# Nanobody edits against an Hpt domain-containing protein

The target is an Hpt domain-containing protein from Pseudomonadota.

Target sequence: MSDNIEHLDLSALAELKEVMEEEFDILLETFLHDSAERVIQIKEAMKAQDAEALSRAAHSFKGSCTNIGVPILAKLCMEAEQKGKQNDLEGIEELVGSIEQSFTQVTQLLKEHLS

Starting nanobody, numbered sequentially: QVQLVESGGGLVQPGGSLRLSCAASGFTFDPDFRILMGWFRQAPGQGLEAVAAINWGGVYGYYADSVKGRFTISRDNSKNTLYLQMNSLRAEDTAVYYCAAIRWRISPGLTVKRYWGQGTLVTVSS

Modelled complex:
Amino acid sequence: MSDNIEHLDLSALAELKEVMEEEFDILLETFLHDSAERVIQIKEAMKAQDAEALSRAAHSFKGSCTNIGVPILAKLCMEAEQKGKQNDLEGIEELVGSIEQSFTQVTQLLKEHLS
Amino acid sequence: QVQLVESGGGLVQPGGSLRLSCAASGFTFDPDFRILMGWFRQAPGQGLEAVAAINWGGVYGYYADSVKGRFTISRDNSKNTLYLQMNSLRAEDTAVYYCAAIRWRISPGLTVKRYWGQGTLVTVSS
Repeated sequence: MSDNIEHLDLSALAELKEVMEEEFDILLETFLHDSAERVIQIKEAMKAQDAEALSRAAHSFKGSCTNIGVPILAKLCMEAEQKGKQNDLEGIEELVGSIEQSFTQVTQLLKEHLS
Repeated sequence: QVQLVESGGGLVQPGGSLRLSCAASGFTFDPDFRILMGWFRQAPGQGLEAVAAINWGGVYGYYADSVKGRFTISRDNSKNTLYLQMNSLRAEDTAVYYCAAIRWRISPGLTVKRYWGQGTLVTVSS
């Protein structure tokens, strides 16, 4: 319960939904589809041990998460970005697993709270 | 001043293809803002329907169920241009197609701005 609330900034999402009206659903669908591709890119960068690709994908994903109001996932993406910038992939498998789990929770919560 | 100018409409037979373009100008790119761009259409006597949309710099986008598998949205950042590739066209795709952009940020304060093109007519008929 509390973990679900921490994954979404509900106040920010509610304001955005009110202002964007019909476009909000399109925004949300676009965010979810683009984000699924970012998760794939992060996983592929991890398997290839490509720190630069990891940093680029994580940076992009962090920006989207911040501006939608998904703070826990944004923080995880920031950590992955920094590991890529430092060319230090120690422990990256655990971090990427956390990103995947957080994205799964975000997807479920957004579909439940905004539909 | 932001302008969106559509092109590529016309008359095409069922099963045919068209590619729509939307040239965007006057955008000031601010890293604090996000941009969603997309295509909407309005058939005669019908309301406005969202067709496809993509985030700025995005890889995949939203598609209406009626166009999935037939239409592809894409963008060329170097030309500041949005595209809609329309394949396997059907009579029900006949509509005026509008390019649209929405720019927003949630911090330091919520700001949303919407921009619309003037439309391009697509007619699918034998």

None of these binders was made or tested; all structures and binding effects are predictions.

## Design 1: Y60Q

Q: The binder's Tyr60, in CDR2, rests against target His33. Does Y60Q enhance binding?

A: No, it is predicted to reduce binding, so the starting design stays. The variant cannot be placed reliably on the target, leaving the cause unclear.

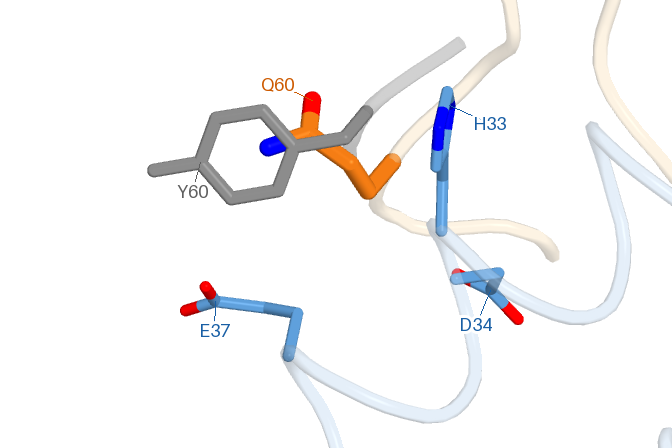
Y60Q beside target His33, Asp34 and Glu37, with the old side chain gray, the new one orange and target residues blue. Dashes in these pictures mark polar contacts in a single prediction; only those that persist from model to model count as bonds in the text.

## Design 2: G61L

Q: CDR2's Gly61 grazes target Thr30 and His33. Does G61L compromise binding relative to the start?

A: Yes, predicted binding suffers, and the edit is dropped. No dependable pose emerges, but there may be little room for a side chain here.

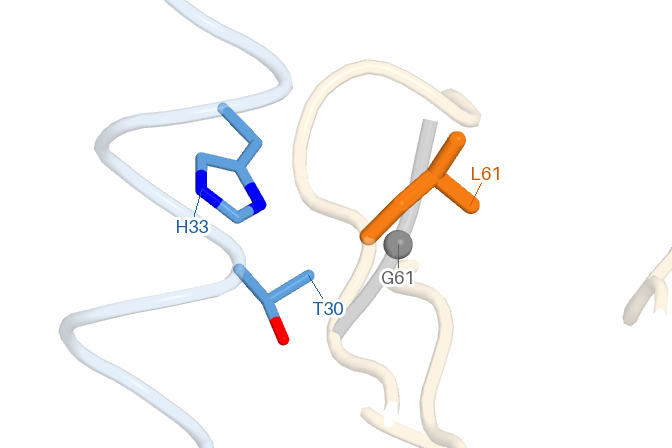
G61L overlaid on the earlier pose, with target Thr30 and His33.

## Design 3: D32K

Q: CDR1's Asp32 hydrogen-bonds through its backbone to target Asn67. What happens to binding with D32K?

A: Binding probably deteriorates, so Asp32 stays. The variant's placement is uncertain, and a backbone bond alone does not explain why reversing the charge matters.

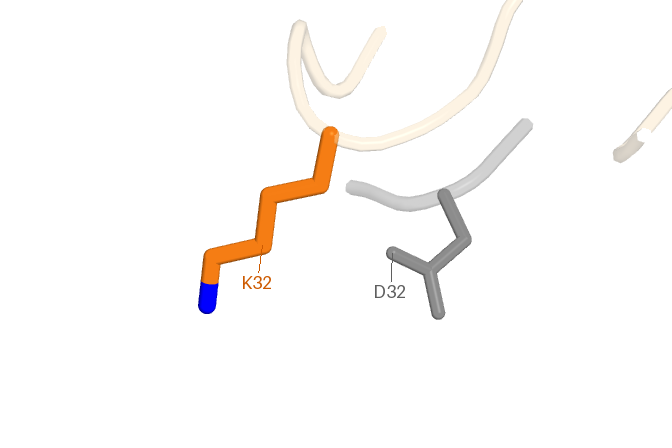
D32K overlaid on the earlier pose.

## Design 4: N55F

Q: CDR2's Asn55 touches target Thr30. How is N55F predicted to affect complex formation?

A: Complex formation is predicted to be strongly favoured, making this the best design so far. Phe55 lies against target Leu27, Thr30, Phe31 and Asp34. Elsewhere, binder Gly57 gains a backbone hydrogen bond to target Arg38, and binder Trp104 reaches target Met20. The aromatic ring likely buries a hydrophobic patch of helix that the small, polar asparagine leaves uncovered.

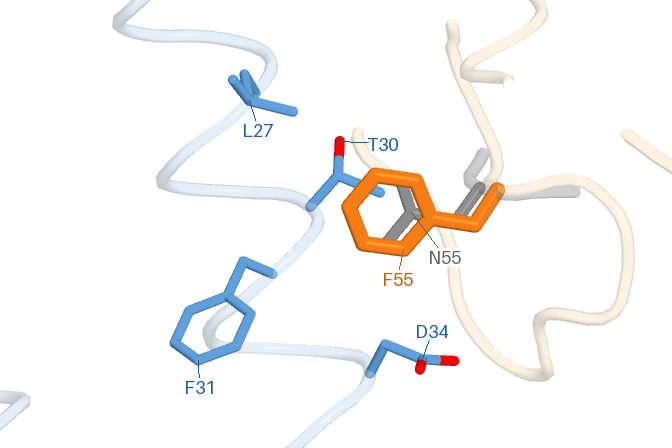
N55F with target Leu27, Thr30, Phe31 and Asp34.

## Design 5: G58R

Q: CDR2's Gly58 makes only glancing contact with target Asp34 and Arg38. Does adding G58R enhance binding?

A: No, predicted binding falls sharply, and Gly58 stays. There is no trustworthy pose, though arginine could crowd the loop or repel target Arg38.

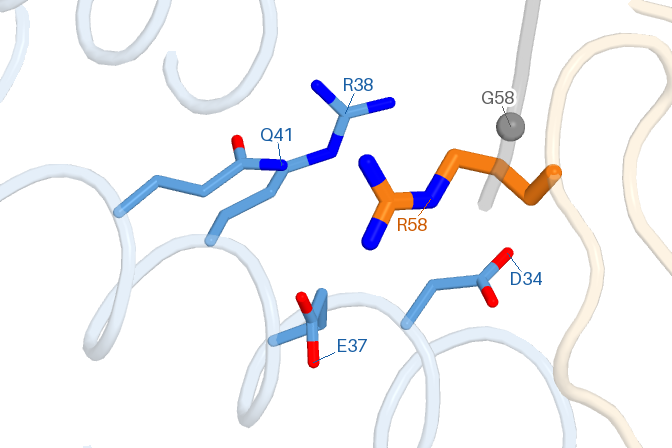
G58R with target Asp34, Glu37, Arg38 and Gln41.

## Design 6: G61A

Q: In the N55F design, binder Gly61 makes a backbone hydrogen bond to target His33. Does G61A compromise binding?

A: Yes, the predicted loss is large, and the edit is dropped. Ala61 hardly reaches His33, and binder Ile106 loses its backbone bond to target Asn67. Together with G61L, this suggests that the position needs glycine's small size or backbone freedom.

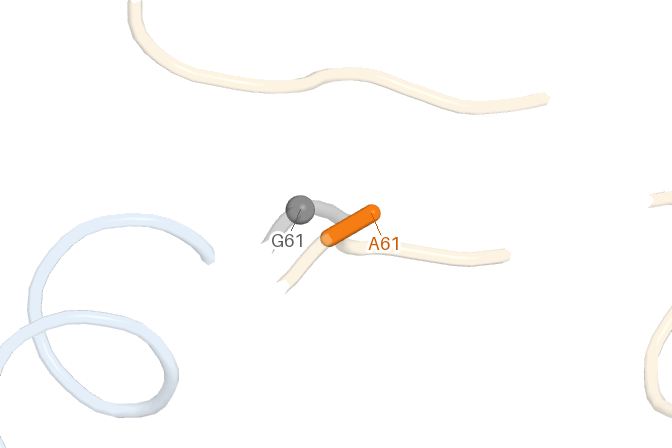
A close-up of G61A.

## Design 7: L36Y/W104T

Q: CDR1's Leu36 contacts target Leu27 and Thr30. CDR3's Trp104 covers target Leu16, Met20, Leu27 and Asn67, and hydrogen-bonds to the Asn67 backbone. What happens to binding with L36Y/W104T?

A: Binding probably deteriorates severely, and neither edit is kept. No reliable pose emerges. Threonine may leave a cavity or tyrosine may crowd the helix, but their effects cannot be separated.

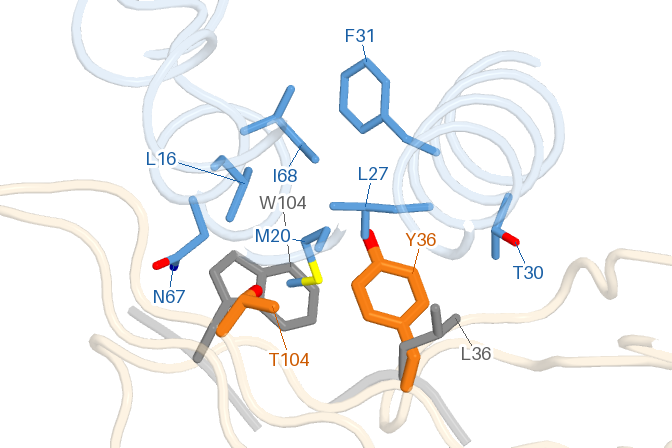
L36Y/W104T overlaid on the earlier pose, with target residues including Leu16, Met20, Leu27, Thr30 and Asn67.

## Design 8: R34S

Q: CDR1's Arg34 hydrogen-bonds to target Ser64 and leans on Asn67. What is the predicted effect of R34S on complex formation?

A: Complex formation is predicted to be favoured, so R34S joins N55F in the best design so far. Ser34 gives up the Ser64 bond but both touches and hydrogen-bonds to Asn67. A short side chain may be less costly to hold in place than a flexible arginine.

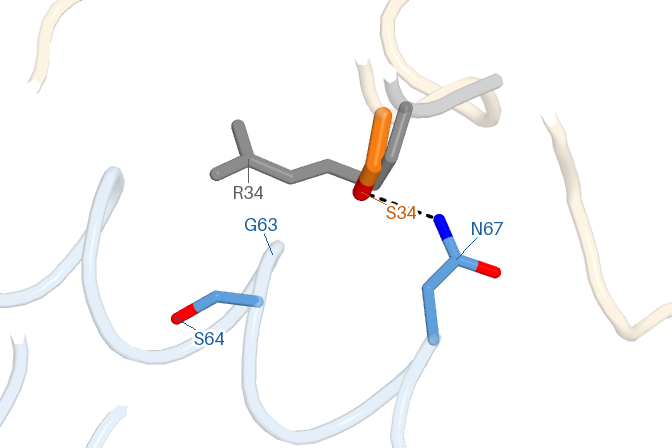
R34S with target Gly63, Ser64 and Asn67.

## Design 9: S34Y

Q: Binder Ser34 now contacts and hydrogen-bonds to target Asn67. Does S34Y enhance binding?

A: No, it is expected to reduce binding, so serine stays. Tyr34 still touches Asn67, but the hydrogen bond disappears, as do those from the backbones of binder Asp32 and Ile106. The bulky ring probably disturbs this polar network.

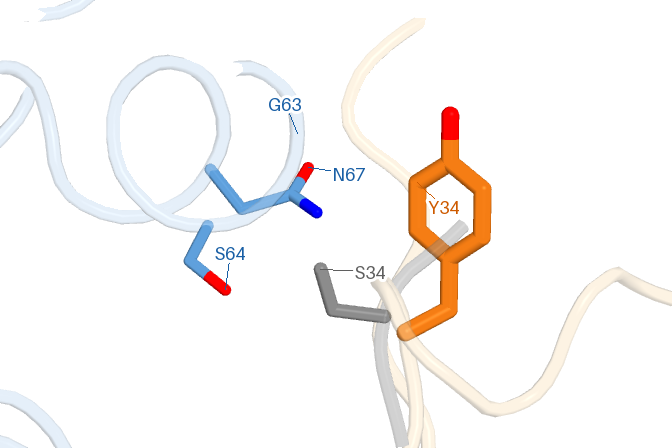
S34Y with target Gly63, Ser64 and Asn67.

## Design 10: Y62I

Q: CDR2's Tyr62 lies across target Ile26, Glu29 and Thr30. Does Y62I compromise binding?

A: No, it is predicted to roughly match the best design so far, and is not adopted. Ile62 keeps those contacts and adds target His33, while binder Gly61 loses its bond to that histidine. The gain and loss may cancel.

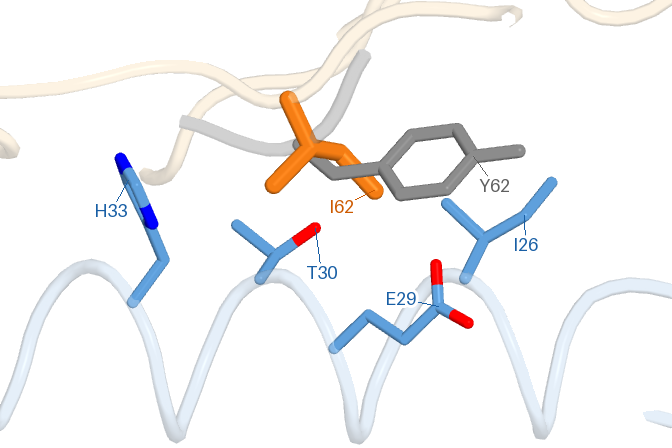
Y62I with target Ile26, Glu29, Thr30 and His33.

## Design 11: G57E

Q: CDR2's Gly57 hydrogen-bonds through its backbone to target Arg38. What happens to binding with G57E?

A: Binding probably stays level, and glycine remains. Glu57 keeps the backbone bond without forming a salt bridge, and framework Phe40 picks up contact with target Ile26. The acidic side chain seems to add little.

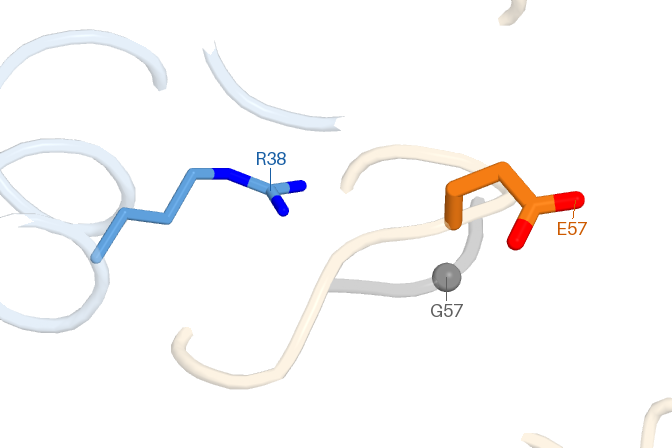
G57E with target Arg38.

## Design 12: Y60G/R114K

Q: Binder Tyr60 now rests on target Glu37. CDR3's Arg114 forms a salt bridge with target Glu23 and hydrogen-bonds to the backbones of Val19 and Met20. How should Y60G/R114K affect complex formation?

A: Complex formation is predicted to be favoured, and both edits carry forward. Gly60 makes a backbone hydrogen bond to target Asp34, and binder Val59 reaches target Gln41, although binder Gly61 loses its His33 bond. Lys114 keeps the salt bridge and the Met20 bond, trading the Val19 bond for packing against Met20. CDR2 may settle better against the helix, but neither edit can be credited alone.

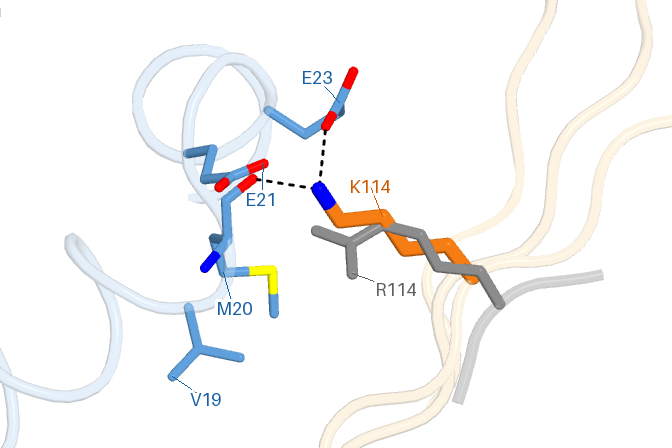
R114K with target Val19, Met20, Glu21 and Glu23.

## Design 13: V59I

Q: CDR2's Val59 touches target Glu37, Arg38 and Gln41, and its backbone hydrogen-bonds to Asp34. Does V59I enhance binding?

A: No, predicted binding is essentially unaltered, so valine stays. Ile59 makes the same contacts, suggesting that its extra carbon finds nothing more to bury.

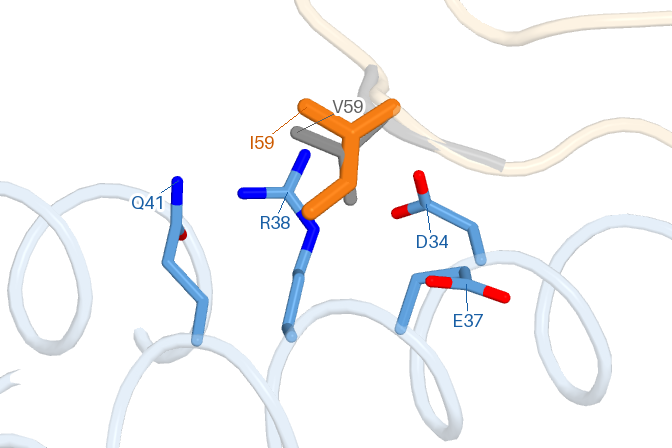
V59I with target Asp34, Glu37, Arg38 and Gln41.

## Design 14: G60R

Q: Binder Gly60 has a backbone hydrogen bond to target Asp34. Does G60R compromise binding?

A: No, modelled binding is about equal, and Gly60 is retained. Arg60 preserves the bond and touches target His33 and Glu37, while binder Ala53 meets target Ile26. The backbone bond may matter more than side-chain size.

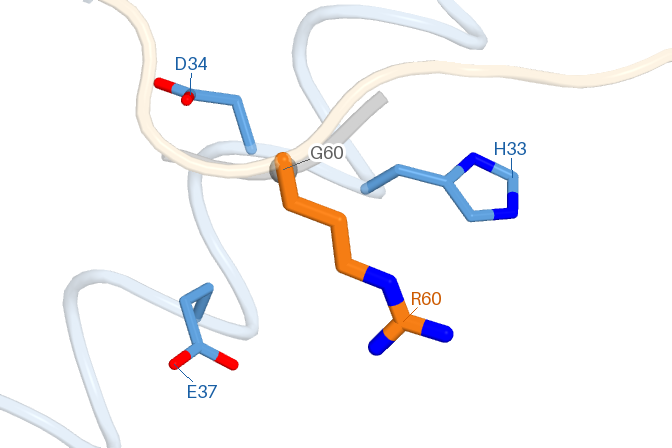
G60R with target His33, Asp34 and Glu37.

## Design 15: Y62N

Q: Binder Tyr62 now covers target Ile26, Glu29, Thr30 and His33. What happens to binding with Y62N?

A: Binding probably holds steady, and tyrosine stays. Asn62 loses only the Ile26 contact, which binder Ala53 picks up, and adds hydrogen bonds to Thr30 and His33. This partly polar surface appears to accept either packing or hydrogen bonding.

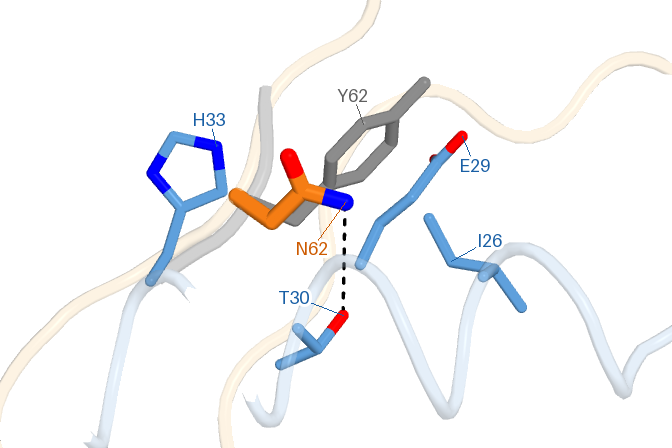
Y62N with target Ile26, Glu29, Thr30 and His33.

## Design 16: L110E

Q: CDR3's Leu110 sits against target Glu15, Leu16 and Val19. What is L110E predicted to do to complex formation?

A: It is predicted to leave complex formation about the same, and is not kept. Glu110 touches Val19 and the like-charged Glu15. Binder Trp104 and Ile106 lose their hydrogen bonds to target Asn67, and Ile106 leaves target Ala12. These unfavourable-looking changes do not explain the level result.

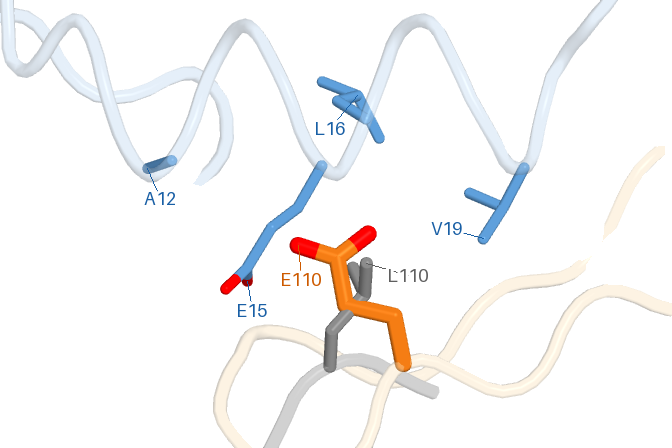
L110E with target Ala12, Glu15, Leu16 and Val19.

## Design 17: G57W/G60Y

Q: Binder Gly57 now only brushes target Arg38, while binder Gly60 hydrogen-bonds to target Asp34. Does G57W/G60Y enhance binding?

A: No, it reduces predicted binding, and both edits are dropped. Trp57 makes a backbone bond to Arg38, but Tyr60 exchanges the Asp34 bond for contact with target Glu37, and binder Val59 loses target Gln41. This reverses contacts gained in design 12, so tyrosine may be responsible, though tryptophan cannot be ruled out.

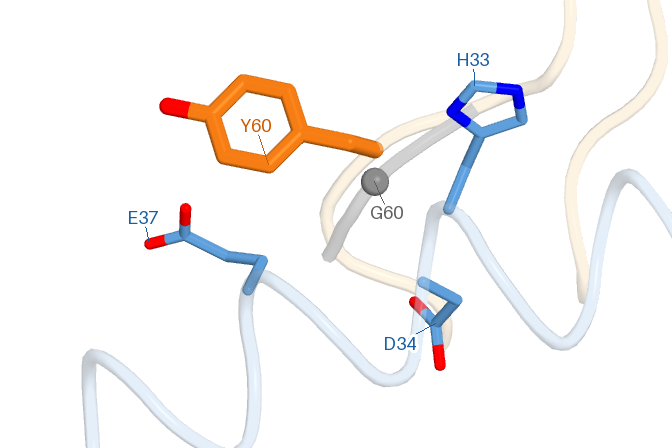
G60Y with target His33, Asp34 and Glu37.

## Design 18: F55L/W104T

Q: Binder Phe55 contacts target Leu27, Thr30, Phe31 and Asp34. Binder Trp104 spans target Leu16, Met20, Leu27 and Asn67, bonding to the Asn67 backbone. Does F55L/W104T compromise binding?

A: Yes, predicted binding is far weaker, and neither edit is kept. Leu55 retains only Thr30 and Asp34, and Thr104 only Leu16. Target Asn67 loses its hydrogen bonds with binder positions 32, 34, 104 and 106. Removing both rings likely hollows out the hydrophobic centre and loosens the neighbouring polar network, though each edit's share is unknown.

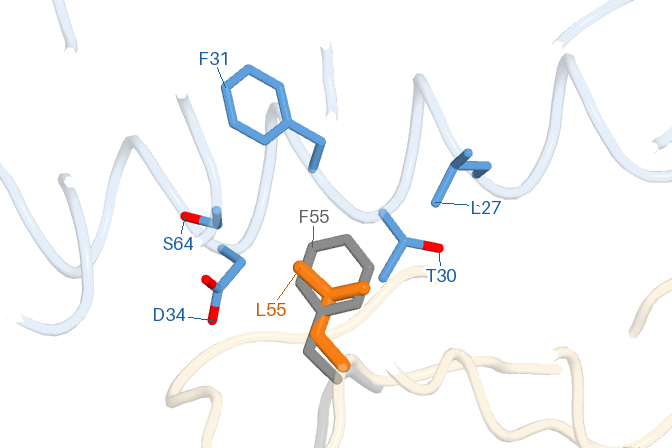
F55L with target Leu27, Thr30, Phe31, Asp34 and Ser64.

## R34S/N55F/Y60G/R114K and the target's preferences

The best design overall is design 12, which carries R34S/N55F/Y60G/R114K. It is predicted to bind far better than the start, with a confidently modelled interface.

Its sequence: QVQLVESGGGLVQPGGSLRLSCAASGFTFDPDFSILMGWFRQAPGQGLEAVAAIFWGGVGGYYADSVKGRFTISRDNSKNTLYLQMNSLRAEDTAVYYCAAIRWRISPGLTVKKYWGQGTLVTVSS

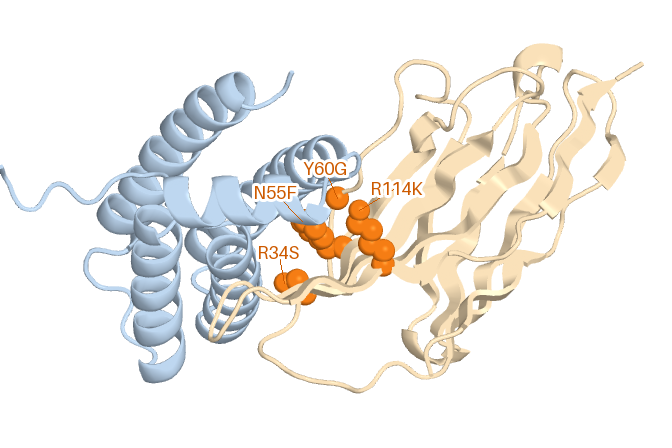
The whole final complex, with the target pale blue, the binder pale orange and side chains that differ from the start as orange spheres.

The predictions favour a binder that covers the target's hydrophobic surface at Leu16, Val19, Met20, Leu27 and Phe31. An aromatic ring at binder position 55 has the clearest support. Binder Trp104 and Leu36 also cover this surface, though they are changed only in paired edits, and Ile102, Leu110 and Val112 extend the packing.

Around that centre, the predictions favour close polar contacts. Target Asn67 takes hydrogen bonds from the binder's small Ser34, from Trp104 and from the backbones of Asp32 and Ile106. Target Asp34 pairs with the binder backbone at 59 and 60, where glycine and arginine serve equally at 60. Target Glu23 pairs with a positive side chain at 114.

Binder positions 59, 62 and 110 tolerate the substitutions tried, as 57 does glutamate. The predictions argue against replacing Gly61, and against arginine at 58, lysine at 32, glutamine at 60, bulky residues at 34, and shrinking Phe55 and Trp104 together.